Interviewer: A loop tyrosine marks this site on phosphoribosylglycinamide formyltransferase, where a tryptophan from an 88-residue minibinder lies against it and the neighbouring helices.

The target sequence is: MFRIAVLVSGNGSNLQAIIDAKKEGYLNVKIASVIADRDCFALQRAKDNGISTYLLSKKDPNFQNYLYNILTKNADLVVCAGFLSIIEKKIIDRFRNKIINIHPALLPSFGGKGMYGEKVHRKVLEYGVKISGCTVHFIDENVDCGPIIFQYALPVLDDDDVNSLSQRILVFEHQLIVEAIKLISLNKIKVEGRKVTILS

The starting binder is: SKEEKEKRLENLQEAAYKLLRLKWAFEKKDPNFEKILKEAIEAAKKAGVKELLKLLEKILKNIKTVSPEEIQRVIDKGKEYLKERLDR

How do they meet?

Designer: The binder's first helix supplies most of the contacts, with help from the second and fourth. Every structure and outcome here is computed, by predicting the complex and scoring its interface, and none is measured.

Interviewer: The first round is K28G, at the end of the binder's first helix.

Designer: Lys28 rests against the target's Gly25 and Tyr26, near the like charge of its Lys182. Glycine scores below the start. The variant has no reliable placement, so the cause is uncertain, though those loop contacts may help in this particular setting.

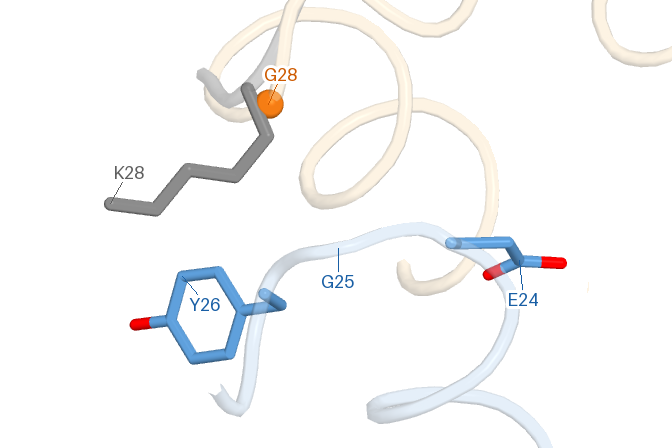
K28G overlaid on the earlier pose, with the old side chain gray, the new residue orange, and target Glu24, Gly25 and Tyr26 blue. The close-ups each come from a single predicted structure, whose polar contacts are dashed; the text counts only contacts that most of the models share.

Interviewer: What about D87F, in the fourth helix?

Designer: The binder's Asp87 touches target Pro155. Phenylalanine comes out far behind, and the prediction cannot settle on a pose. A large ring may be a poor substitute for a small acid near the target's Arg168.

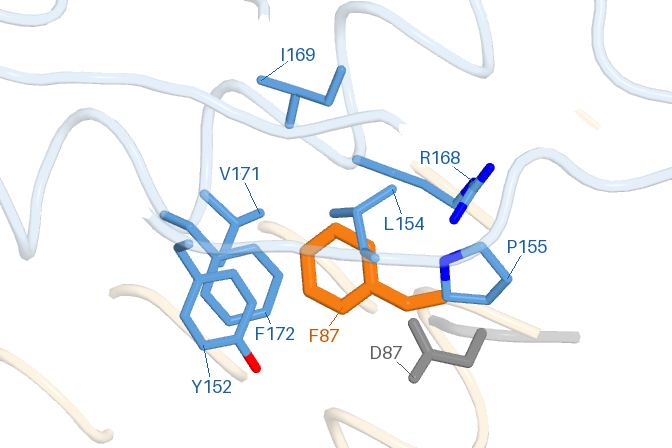
D87F overlaid on the earlier pose, near target Pro155, Arg168 and Phe172.

Interviewer: And I36E, in the second helix?

Designer: The binder's Ile36 leans on target Glu24. This change is far inferior by the score. No dependable pose emerges, but putting one acid beside another plausibly causes repulsion.

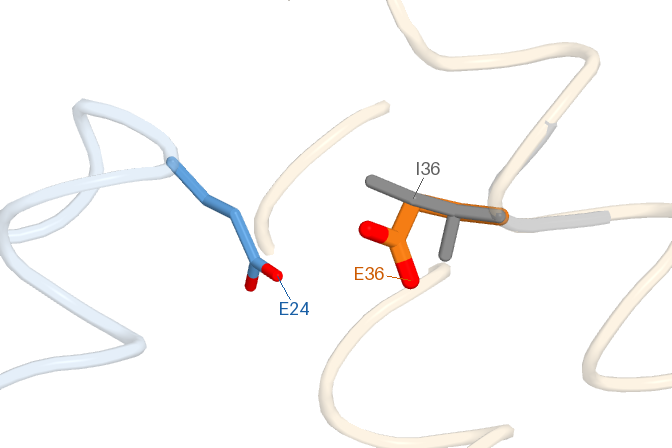
I36E overlaid on the earlier pose, beside target Glu24.

Interviewer: How does D87P fare?

Designer: It again replaces the aspartate beside target Pro155, and it scores far below the start. Its contacts are uncertain. Like phenylalanine, proline removes the negative charge, and it may also distort the end of the helix.

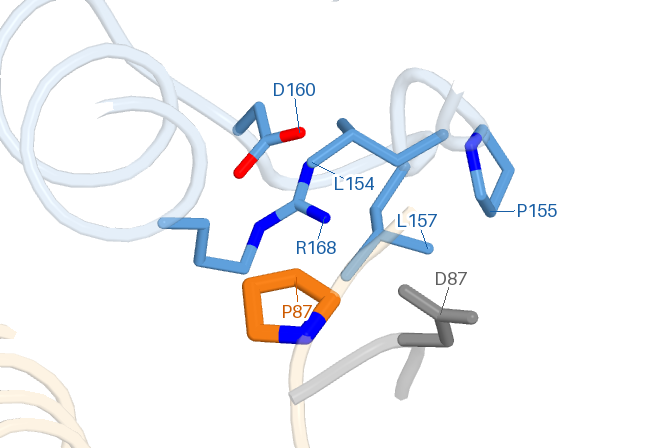
D87P overlaid on the earlier pose, near target Pro155, Leu157 and Arg168.

Interviewer: Next is K28F.

Designer: The lysine against target Gly25 and Tyr26 becomes aromatic, and the design falls far behind in the prediction. With no trustworthy pose, I can only suggest that a rigid ring is hard to fit beside that loop.

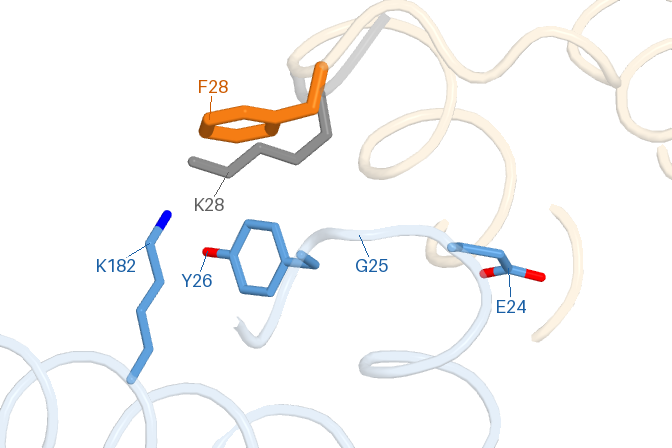
K28F overlaid on the earlier pose, near target Gly25, Tyr26 and Lys182.

Interviewer: What happens with L9H, early in the first helix?

Designer: The binder's Leu9 nestles against target Ser164, Gln167 and Arg168. Histidine scores far below it, leaving the docking uncertain. Leucine probably suits the carbon portions of those side chains better than a polar ring does.

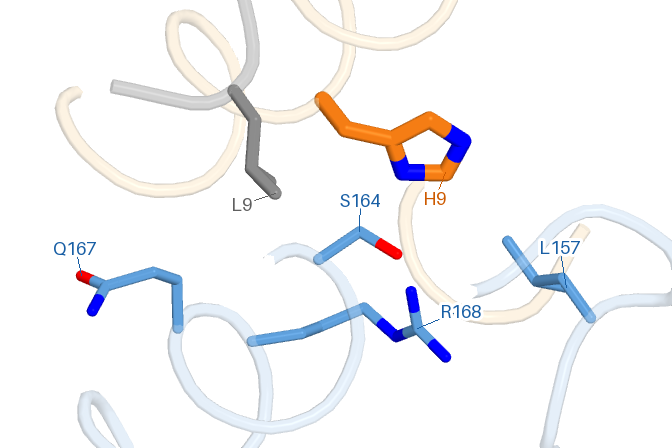
L9H with target Ser164, Gln167 and Arg168.

Interviewer: W24Y changes the tryptophan itself.

Designer: The binder's Trp24 spans target Ala17, Asp20, Ala21, Tyr26 and Val178. Tyrosine is much inferior by the score. Its position is unresolved, but a single ring probably cannot cover such a broad, largely nonpolar patch.

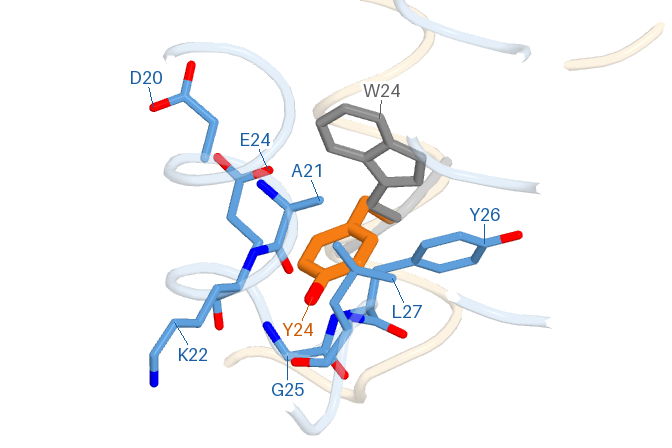
W24Y overlaid on the earlier pose, near target Asp20, Ala21 and Tyr26.

Interviewer: And W24R?

Designer: Arginine replaces the same ring beside target Tyr26 and comes out far behind, with no credible placement. It has length, but likely lacks the wide nonpolar face this patch favors.

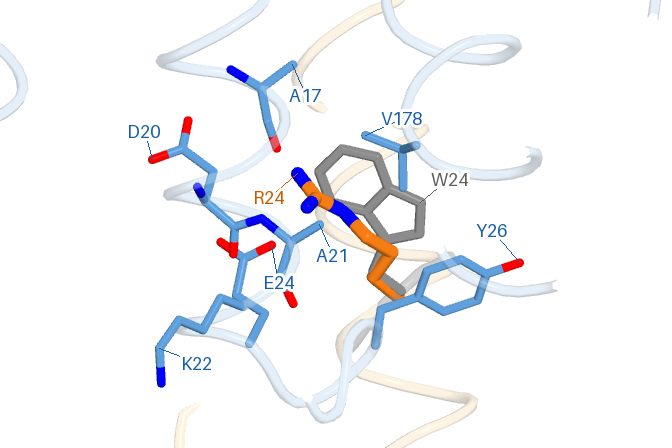
W24R overlaid on the earlier pose, near target Ala17, Tyr26 and Val178.

Interviewer: What does R21K do, a helical turn away?

Designer: The binder's Arg21 touches target Asp20 and forms a salt bridge with target Glu24. Lysine scores far below the start and yields no reliable pose. The charge is unchanged, so this version of the binder may depend on arginine's reach toward Glu24.

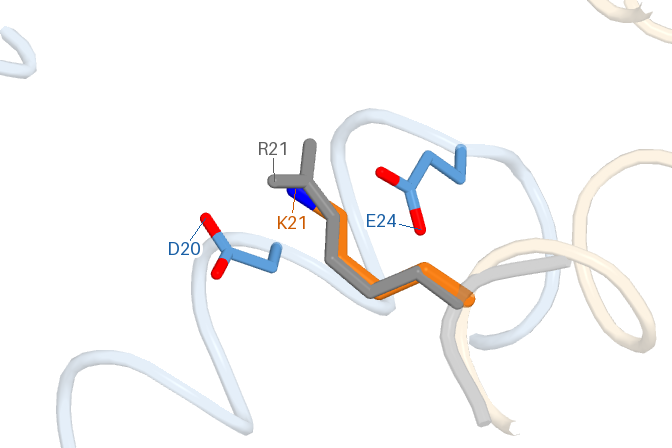
R21K overlaid on the earlier pose, beside target Asp20 and Glu24.

Interviewer: Then Q13F, also in the first helix.

Designer: The binder's Gln13 contacts target Gln167 and Val171, and hydrogen-bonds to the Gln167 backbone. The prediction puts phenylalanine far behind. Its contacts cannot be trusted, though the added bulk may be unwelcome between the helices.

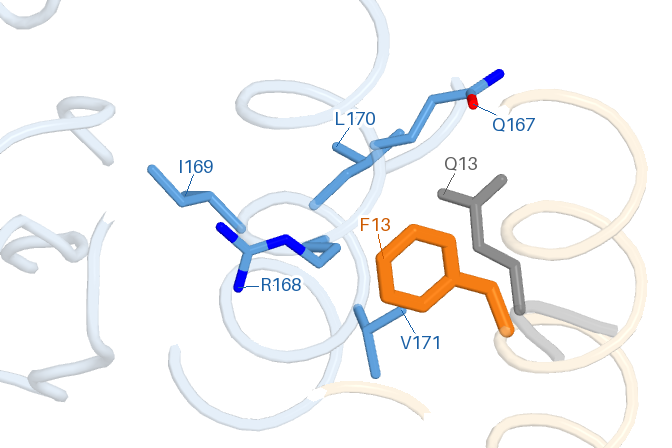
Q13F overlaid on the earlier pose, near target Gln167 and Val171.

Interviewer: What about D30S, in the loop after that helix?

Designer: The binder's Asp30 only grazes target Glu24. Serine comes out far ahead, and this becomes the best design so far. Ser30 sits against Glu24 and hydrogen-bonds to it, and binder Asn32 gains a hydrogen bond there too. Swapping an acid for a hydroxyl probably turns repulsion into attraction. Elsewhere, binder Ala16 meets target Val171, while binder Gln13 lets go of target Gln167 and binder Arg21 loses its packing against Glu24, though not its salt bridge.

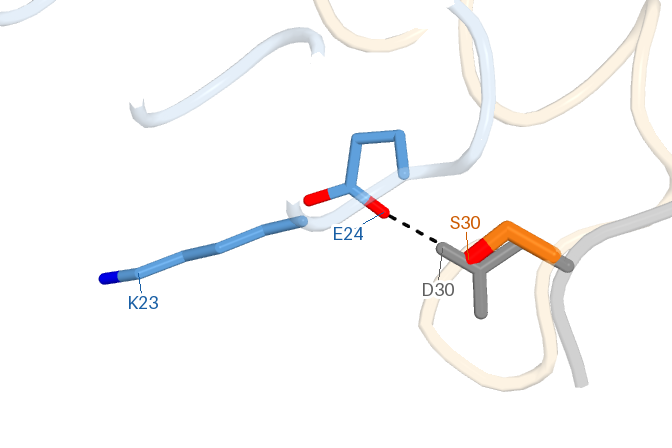
D30S with target Lys23 and Glu24.

Interviewer: With Ser30 carried forward, the next change is Y17M.

Designer: The binder's Tyr17, midway along the first helix, touches target Ala17 and His174 and hydrogen-bonds to Asp20. Methionine scores far below the best design so far. It keeps only the His174 contact, suggesting that the ring and its hydroxyl matter. Binder Arg21 also settles back against target Glu24 and comes near the like charge of target Lys23.

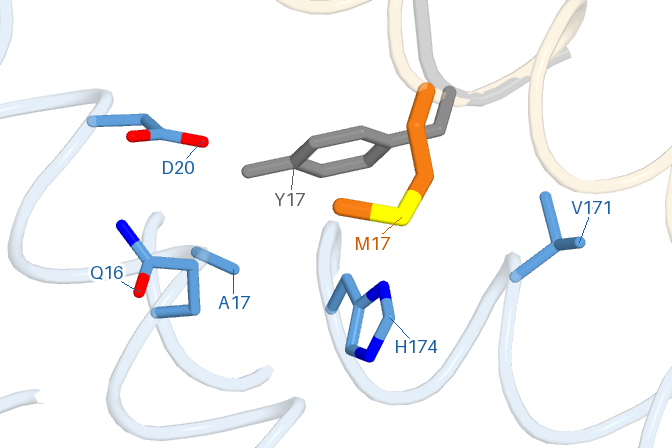
Y17M with target Ala17, Asp20 and His174.

Interviewer: How does R21K fare alongside Ser30?

Designer: Here the binder's Arg21 lies against target Asp20 and forms salt bridges with both Asp20 and Glu24. Lysine is superior by the score and is kept. It still touches Asp20 but makes neither bridge, while binder Lys23 gains a hydrogen bond to target Tyr26 and binder Glu27 rests against that tyrosine. The same change was costly earlier, so perhaps Ser30 and Asn32 now hold Glu24 well enough to make arginine dispensable.

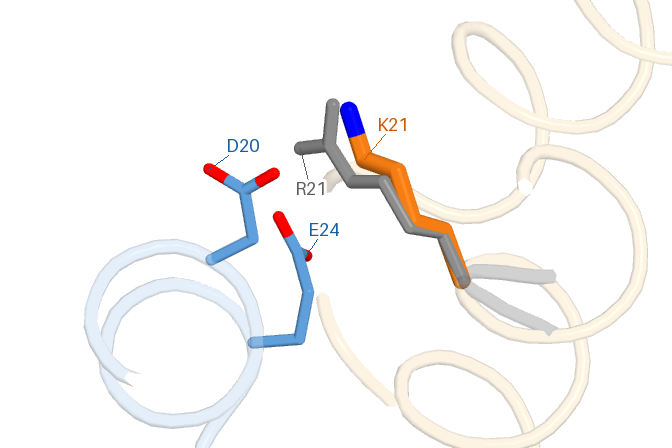
R21K with target Asp20 and Glu24.

Interviewer: And R88Y, at the binder's tail?

Designer: Arg88 touches target Leu157 and pairs with the charge of target Asp159. Tyrosine comes out behind the best design so far. It finds no lasting contact, and binder Lys23 and Glu27 lose those new contacts with Tyr26. The arginine's salt bridge probably helps tether this end, and it stays.

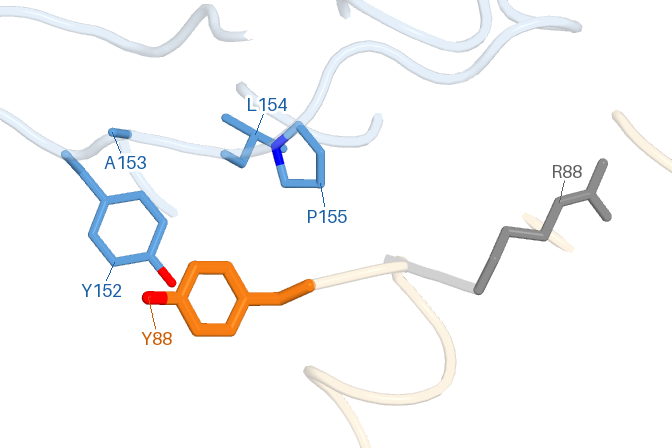
R88Y with the old binder overlaid on the new pose, near target Tyr152, Leu154 and Pro155.

Interviewer: What does K28G do with Ser30 and Lys21 in place?

Designer: The binder's Lys28 still lies against target Gly25 and Tyr26. This time glycine scores above the best design so far and is retained. It merely brushes target Glu24, Gly25 and Tyr26, and binder Asn32 loses its packing against Glu24 while keeping the hydrogen bond. These contacts do not explain the gain, but the reversal suggests that this position depends on its neighbours.

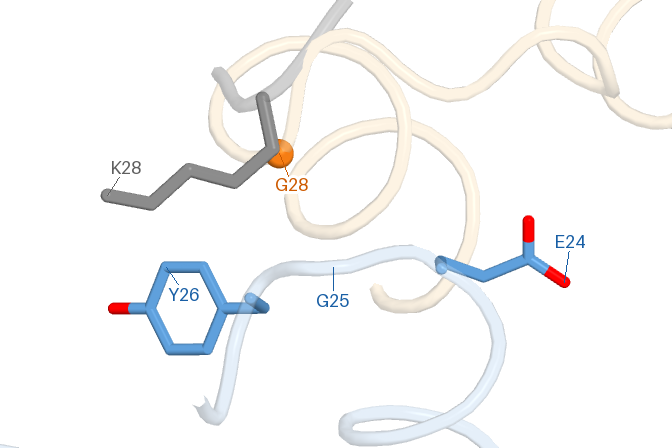
K28G with target Glu24, Gly25 and Tyr26.

Interviewer: Which design ranks highest overall?

Designer: The one combining D30S, R21K and K28G. It comes out far ahead of the start, with a confidently predicted interface.

Its sequence is: SKEEKEKRLENLQEAAYKLLKLKWAFEGKSPNFEKILKEAIEAAKKAGVKELLKLLEKILKNIKTVSPEEIQRVIDKGKEYLKERLDR

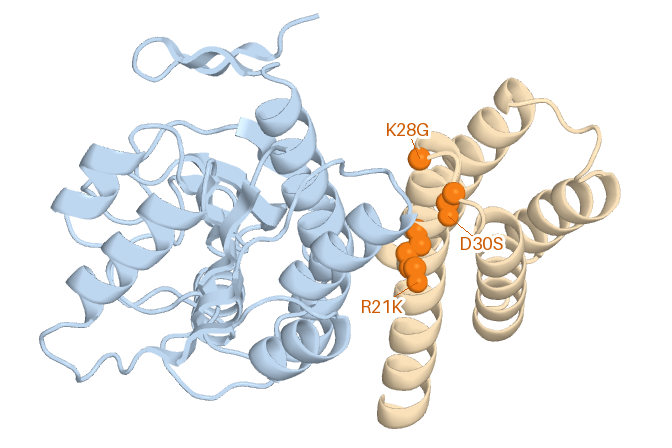
The whole final complex, with the target pale blue, the binder pale orange and the side chains that differ from the start as orange spheres.

Interviewer: So what does this target want from a binder?

Designer: The predictions favor a first helix with tryptophan at 24 for the broad patch beside target Tyr26, tyrosine at 17 to pack and hydrogen-bond to target Asp20, and leucine at 9 against the helix bearing target Gln167. Around target Glu24, they favor neutral hydrogen-bond donors, the binder's Ser30 and Asn32, alongside its nonpolar Ile36. At the tail they favor complementary charges, with binder Asp87 facing target Arg168 and arginine at 88 near the target's acidic loop.

They disfavor acids at binder positions 30 and 36, phenylalanine at 13, 28 or 87, proline at 87 and tyrosine at 88. Lysine at 21 and glycine at 28 come out ahead only in designs that already carry Ser30, with Lys21 also present in glycine's case, so both are choices to judge together with the residues around them.